# Fitting a nanobody to a helix and a strand edge

An exposed β-strand next to a helix poses two chemical problems for a binder. The strand offers backbone hydrogen bonds that demand precise alignment, while the helix mixes small nonpolar patches with charged groups that are costly to bury without a partner. The target here, subunit IIB of a PTS galactitol transporter from Bacillaceae, presented such a site to a nanobody. Every structure and outcome described was computed, and none rests on a binding measurement.

Target sequence: MNKIIVACGTGVATSTSVIEQIREYLESNGYQAEFYQCRTSEIASQIQSVNPDVIVSTAEVNLDTDIPVLRGVPFLTGLGVEEVNEEIKSYLQRG

Starting nanobody: QVQLQESGGGLVQAGGSLRLSCAASGTGARILYMGWYRQAPGKERELVASIISDGSTNYADSVKGRFTISRDNAKNTVYLQMNSLKPEDTAVYYCAVSVLDPTEGYKYYRYWGQGTQVTVSS

Predicted complex (target, then binder):
Amino acid sequence: MNKIIVACGTGVATSTSVIEQIREYLESNGYQAEFYQCRTSEIASQIQSVNPDVIVSTAEVNLDTDIPVLRGVPFLTGLGVEEVNEEIKSYLQRG
Amino acid sequence: QVQLQESGGGLVQAGGSLRLSCAASGTGARILYMGWYRQAPGKERELVASIISDGSTNYADSVKGRFTISRDNAKNTVYLQMNSLKPEDTAVYYCAVSVLDPTEGYKYYRYWGQGTQVTVSS
Repeated sequence: MNKIIVACGTGVATSTSVIEQIREYLESNGYQAEFYQCRTSEIASQIQSVNPDVIVSTAEVNLDTDIPVLRGVPFLTGLGVEEVNEEIKSYLQRG
Repeated sequence: QVQLQESGGGLVQAGGSLRLSCAASGTGARILYMGWYRQAPGKERELVASIISDGSTNYADSVKGRFTISRDNAKNTVYLQMNSLKPEDTAVYYCAVSVLDPTEGYKYYRYWGQGTQVTVSS
């Protein structure tokens, strides 16, 4: 099962919006994922418990990790959304 | 686990109105997202309208100006007021909710209703 951490600096509503945009794109392309939502300060601890395939963060993240960390700002601005969704998909397995 | 109870579907003439309701029960977790989706025969399920915990809403272009989503947080219930109905609105309408369960590593759970039929005759 694909696993995605979505992290924002503040506001549960912001990360909820990002998750739902990613879910809609993935499902329309035949992908499924479990989503985990946290603050950016919590990402390091959540990596250990979740073991995600990809992390999407709306704020800058400085972590020493092999897990891809993608910038989620496009989901807030509406610019470059397809490009970031395609990059997310590139780390996942279909089905 | 979360249980969703949908109501308000039925048969209506074009130009008419219906109001869908979906009540969520079985969780103490805060409901972050509530939405209505629809699926017509032979088509993929599509988002109709959604509302998130800060009150912001989203609508499919095909329903803007005709449908209104709202929620009652005290009752954990989402509504879809459907006005000026057209035959192309005919579909099974599904309620969806999402919750965050902090006891499972902040896992974001999605639950679906069983669907309610809306049929708009010309």

Residues are numbered sequentially along each chain, without an antibody numbering scheme. In the starting model, the nanobody's third binding loop, CDR3, ran along the strand, with its Tyr106 and Tyr108 making backbone hydrogen bonds to target Gln37 and Phe35. Target Glu20, on the helix, met binder Tyr33, Ser98, Tyr108 and Arg110. Nearby, Leu32 of CDR1 covered target Val12, and Ile52 and Asp54 of CDR2 rested on target Ala13.

A script chose the changes. Each variant was built from, and compared with, the best design up to that point, called the current lead.

## The interface rim and the start of the helix

The first variant changed binder Arg30 to Ser in CDR1 and Tyr109 to Thr in CDR3. The arginine had only grazed target Val12, and the tyrosine had no stable contact. The pair was predicted to improve binding and became the current lead. Neither new residue touched the target steadily, although target Gln46 gained a hydrogen bond from the backbone of binder Gly105 and lost its contact with binder Tyr106. This suggested an indirect effect on how CDR3 lay.

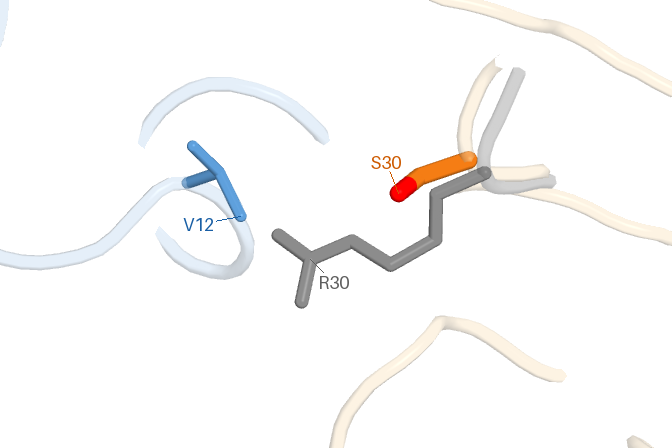
Binder Arg30 to Ser near target Val12, with the old side chain in gray, the new one in orange and the target residue in blue. Only one of the repeated predictions is pictured each time, with dashes for its possible hydrogen bonds; the text counts only contacts that most of the models share.

Next, binder Ile52 to Lys was combined with Glu104 to Tyr. In the current lead, Ile52 lay against target Ala13 and Thr16, while Glu104 in CDR3 brushed target Tyr36. Predicted affinity was lower. Lys52 kept only the Thr16 contact, and Tyr104 remained marginal. A charged chain probably suited the alanine's methyl group poorly, though the two changes were not separated.

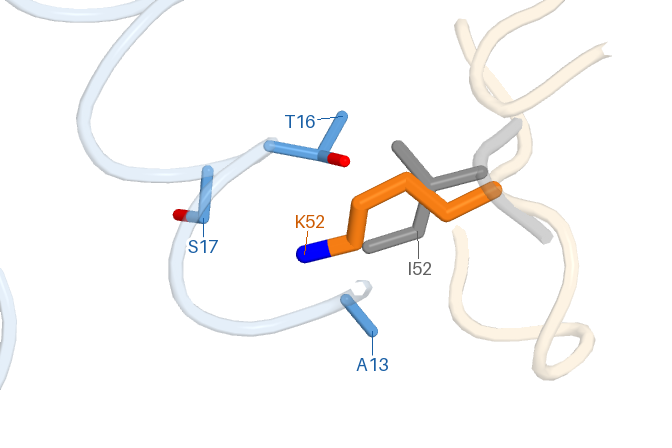
Binder Ile52 to Lys beside target Ala13, Thr16 and Ser17.

Changing binder Ser30 to Arg restored the original residue where serine had no lasting target contact. The change was predicted to be tolerated, with no clear gain, and Ser30 stayed. Arginine again just reached target Val12. Since this position mattered little, the earlier improvement most likely came from Thr109.

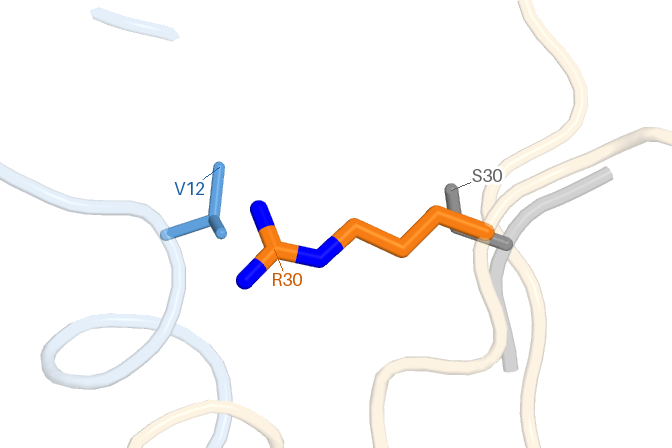
Binder Ser30 to Arg near target Val12.

Binder Tyr33 to Pro in CDR1 was paired with Ser53 to Gly in CDR2. The tyrosine had leaned on target Glu20, and the serine had skimmed target Val12 and Ala13. This variant was computed to be strongly unfavorable. The nanobody adopted a different pose, with Pro33 against target Thr77 and Leu79 and Gly53 making no steady contact. Proline restricts a backbone and glycine loosens it, so altered loop shapes may have compounded the loss of the ring.

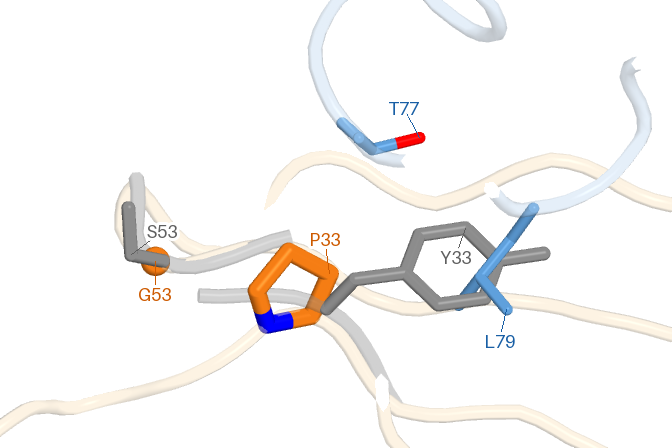
Binder Tyr33 to Pro and Ser53 to Gly, with the old binder laid onto the new pose near target Thr77 and Leu79.

Binder Ile52 to Leu rearranged the branching of the side chain on target Ala13 and Thr16. Predicted affinity was essentially unchanged, and the current lead kept isoleucine. Leucine held Ala13 but gave up Thr16, suggesting that nonpolar bulk against the alanine mattered more than exact shape.

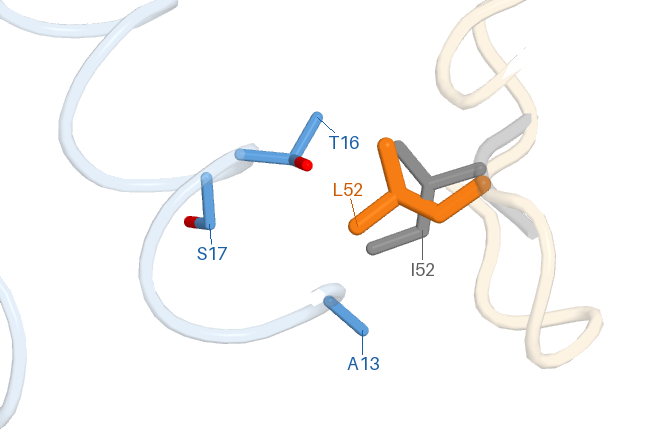
Binder Ile52 to Leu beside target Ala13, Thr16 and Ser17.

## CDR3 and the strand edge

Three CDR3 changes came together: Ser98 to Gly, Tyr106 to Trp and Tyr108 to His. Ser98 and Tyr108 had hydrogen-bonded to target Glu20, both tyrosines had paired with the strand, and Tyr108 had also covered target Thr16, Ile19, Glu20 and Phe35. The combination was predicted to be severely damaging. No reliable bound arrangement emerged, so new contacts could not be assigned. Removing two hydroxyl partners of Glu20 at once was a plausible cause.

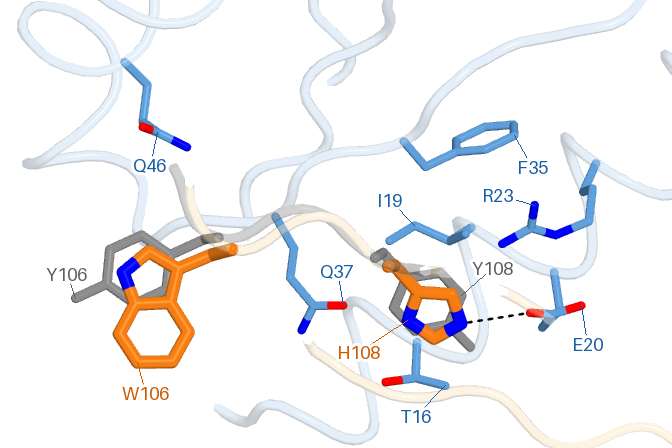
Binder Tyr108 to His and Tyr106 to Trp, with target residues including Thr16, Glu20, Phe35 and Gln37.

Another variant joined binder Ile52 to Pro with Tyr106 to Val, altering residues that met target Ala13 and Thr16 and the backbone of target Gln37, respectively. It was predicted to diminish binding sharply. Val106 preserved the backbone bond and touched target Tyr36, Gln37 and Gln46, but Pro52 lost hold of the helix, and binder Gly105 lost its bond to Gln46. The added packing apparently could not offset these losses.

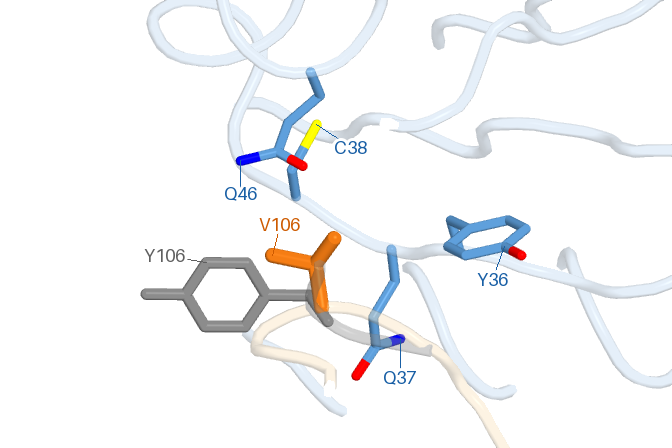
Binder Tyr106 to Val among target Tyr36, Gln37, Cys38 and Gln46.

Binder Asp101 to Tyr replaced a CDR3 residue that had no persistent target contact. The change was predicted to be advantageous and was carried forward. Tyr101 was no more engaged, yet binder Ile52 now reached target Ser17 and binder Tyr108 reached target Gln37. The loop may have settled differently, but the contacts gave no direct explanation.

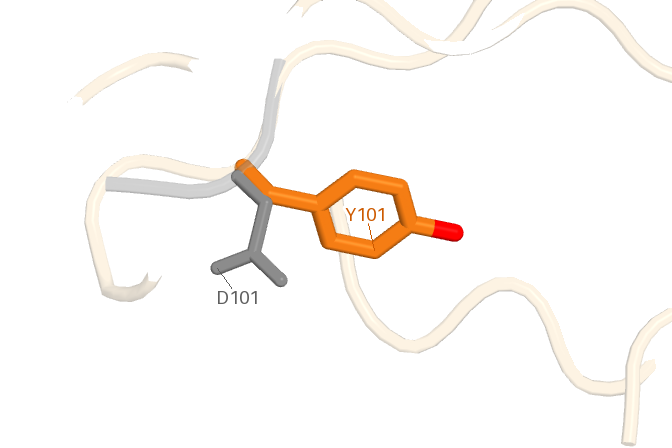
Binder Asp101 to Tyr, with no target residue close enough to be drawn.

## Around target Glu20 and Val12

Binder Tyr33 to Val exchanged the ring beside target Glu20 for a short, branched side chain. Predicted affinity was much lower. Valine still touched Glu20, but binder Ile52 lost target Ala13 and Thr16. Binder Tyr108 traded target Gln37 for Arg23, and binder Arg110 gained a salt bridge to target Glu27. Such widespread shifts suggested that the tyrosine helped seat the whole nanobody on the helix.

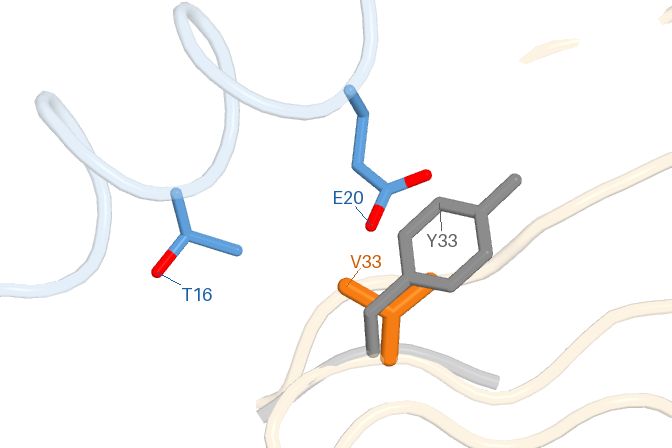
Binder Tyr33 to Val beside target Thr16 and Glu20.

The next variant carried binder Tyr33 to His, Tyr106 to Ala and Arg110 to Lys. Tyr33 had contacted target Glu20, Tyr106 had paired with target Gln37, and Arg110 had formed a salt bridge with Glu20 while lying against the like-charged target Arg23. Together the changes were predicted to impair binding. All those contacts survived, and only the packing of binder Tyr108 on Gln37 disappeared. The smaller side chains may have fitted less snugly, but the contacts did not single out a cause.

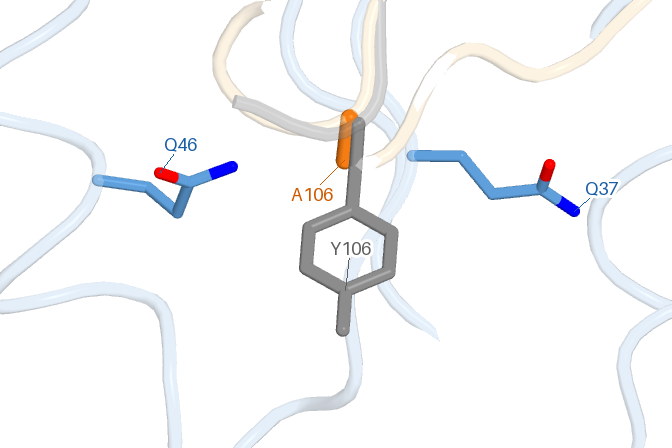
Binder Tyr106 to Ala near target Gln37 and Gln46.

Binder Leu32 to Ser was tried with Glu104 to Thr. Leucine had covered target Val12, whereas glutamate had only approached target Tyr36. The result was computed to be unfavorable. Ser32 made glancing contact with target Val12 and Thr16, Thr104 had no steady partner, and binder Tyr108 slipped off target Gln37. Serine was probably too short to shield the valine, although position 104 may have contributed.

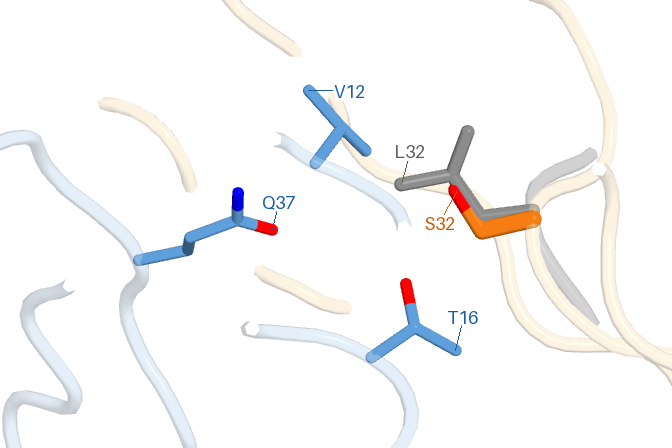
Binder Leu32 to Ser with target Val12, Thr16 and Gln37.

## Across the strand and helix

Binder Gly105 to Gln added a side chain to a CDR3 residue whose backbone bonded to target Gln46. The predicted effect was neutral, so glycine was retained. Glutamine kept that bond, as expected of a backbone interaction, and touched target Ser49. Binder Tyr108 again lost target Gln37, suggesting that this contact alone was not decisive.

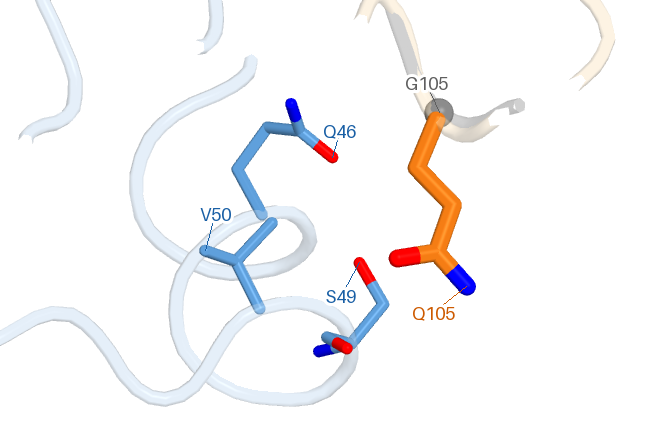
Binder Gly105 to Gln near target Gln46, Ser49 and Val50.

Binder Ser98 to Asp and Tyr108 to Trp altered two hydrogen-bond partners of target Glu20, one of which, Tyr108, also spanned helix and strand. The pair was predicted to impair binding severely. The modelling yielded no trustworthy complex. Aspartate may have repelled Glu20, and tryptophan may have crowded the site, but neither was tested alone.

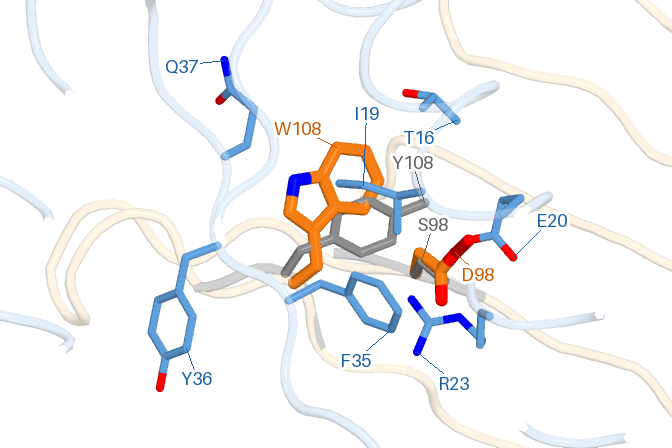
Binder Tyr108 to Trp and Ser98 to Asp, with target residues including Ile19, Glu20, Arg23 and Phe35.

Binder Ile52 to Thr changed the residue then resting on target Ala13, Thr16 and Ser17. This was predicted to diminish binding. Threonine kept only a faint contact with Thr16, and binder Tyr108 lost target Gln37. Together with the tolerated leucine, the result pointed to a need for a sizeable nonpolar side chain here.

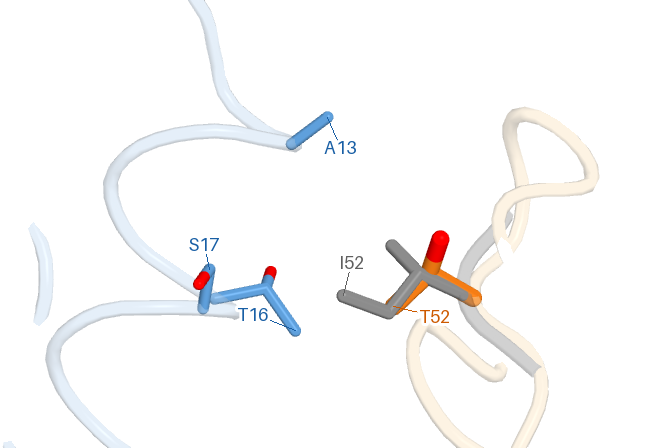
Binder Ile52 to Thr beside target Ala13, Thr16 and Ser17.

A further variant combined binder Leu32 to Glu, Tyr106 to Trp and Tyr108 to Glu. Leu32 had sat on target Val12, and Tyr106 had paired with target Gln37. Tyr108 had touched target Thr16, Ile19, Glu20, Phe35 and Gln37, hydrogen-bonding to Glu20 and the Phe35 backbone. The set was predicted to boost binding, and all three changes entered the current lead.

Both backbone bonds to the strand persisted. Glu108 lay on target Thr16 and Ile19 and hydrogen-bonded to Thr16 and Gln37, perhaps offsetting its closeness to the like-charged Glu20. Glu32 reached target Val12 and Thr16, presumably supplying the length that serine had lacked. Binder Leu100 also gained Val12, while binder Ile52 released Thr16. No single change could be given the credit.

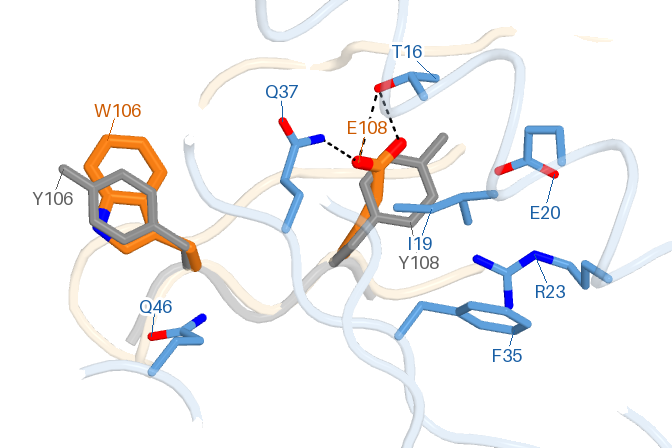
Binder Tyr108 to Glu and Tyr106 to Trp, with target residues including Thr16, Ile19, Glu20, Phe35 and Gln37.

Binder Gly105 to Phe, Glu108 to His and Arg110 to Trp were then combined. Gly105 had bonded to target Gln46, the Glu108 side chain to target Thr16 and Gln37, and Arg110 had paired its charge with target Glu20. This variant was computed to be highly unfavorable. Phe105 added contacts with target Tyr36 and Ser49, and Trp110 spread over target Ile19, Glu20 and Arg23, hydrogen-bonding to Glu20. However, the salt bridge was gone, His108 made no hydrogen bond to Thr16, and binder Ser98 lost Glu20. Extra aromatic surface seemed a poor substitute for these polar interactions.

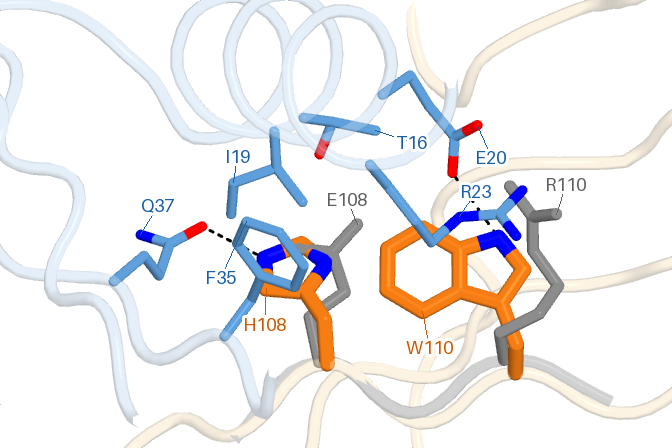
Binder Glu108 to His and Arg110 to Trp, with target residues including Thr16, Glu20, Arg23 and Gln37.

Binder Tyr33 to Arg was paired with Glu108 to Tyr, changing the ring against target Glu20 and the carboxylate bonded to target Thr16 and Gln37. Predicted affinity was far lower. Arg33 formed a salt bridge with Glu20, binder Arg110 gained one with target Glu27, and Tyr108 recovered most of its former contacts. Yet binder Ser98, Ile52 and Asp54 lost target Glu20, Ser17 and Ala13, respectively. Because earlier leads had accommodated Tyr108, and Val33 had also disturbed CDR2, losing Tyr33 was the likelier main cause.

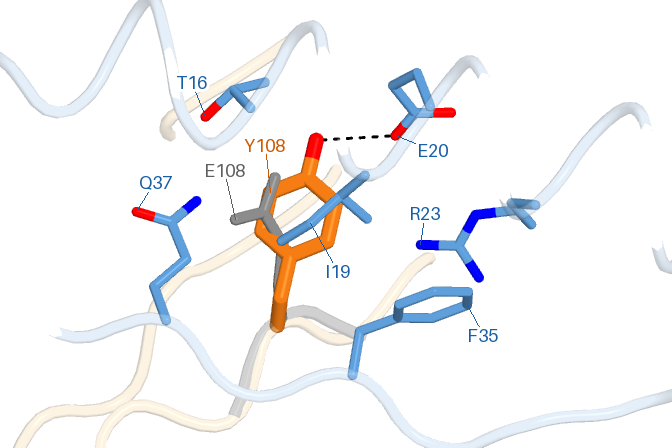
Binder Glu108 to Tyr, with target residues including Thr16, Ile19, Glu20 and Gln37.

## The interface as a whole

The best design carried Arg30 to Ser, Leu32 to Glu, Asp101 to Tyr, Tyr106 to Trp, Tyr108 to Glu and Tyr109 to Thr. Its predicted affinity was far higher than that of the starting nanobody, and its interface was modelled with confidence.

Final nanobody: QVQLQESGGGLVQAGGSLRLSCAASGTGASIEYMGWYRQAPGKERELVASIISDGSTNYADSVKGRFTISRDNAKNTVYLQMNSLKPEDTAVYYCAVSVLYPTEGWKETRYWGQGTQVTVSS

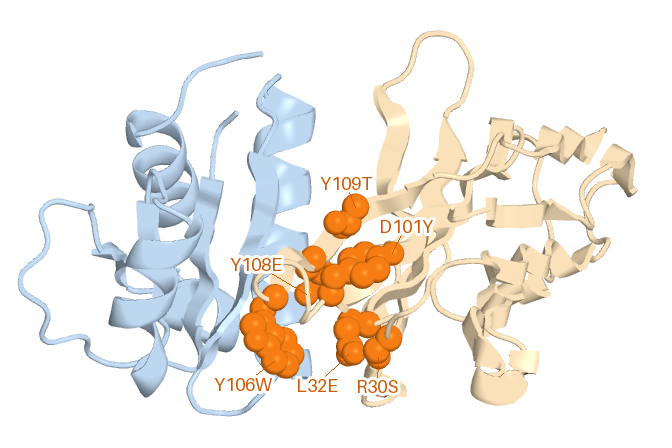
The final complex, with the target in pale blue, the binder in pale orange and side chains that differ from the start as orange spheres.

The predictions favored a CDR3 whose backbone at positions 105, 106 and 108 bonded to target Gln46, Gln37 and Phe35. Glutamate at binder position 108 suited target Thr16 and Gln37, at least alongside Glu32 and Trp106. Tyrosine also fitted there, whereas histidine and tryptophan appeared only in strongly disfavored combinations. Binder Lys107 kept a salt bridge with target Glu34 but was never varied. Binder Tyr101 and probably Thr109 helped without steady target contact.

Along the helix, the predictions favored surrounding target Glu20 with the ring of binder Tyr33, the small hydroxyl of Ser98 and the positive charge of Arg110, though only Tyr33 was tested alone. They also favored isoleucine or leucine at binder position 52 against target Ala13, and a side chain at binder position 32 long enough to cover target Val12. They argued against replacing Tyr33, putting proline or a polar residue at 52, and trading the polar partners of Glu20 for extra bulk.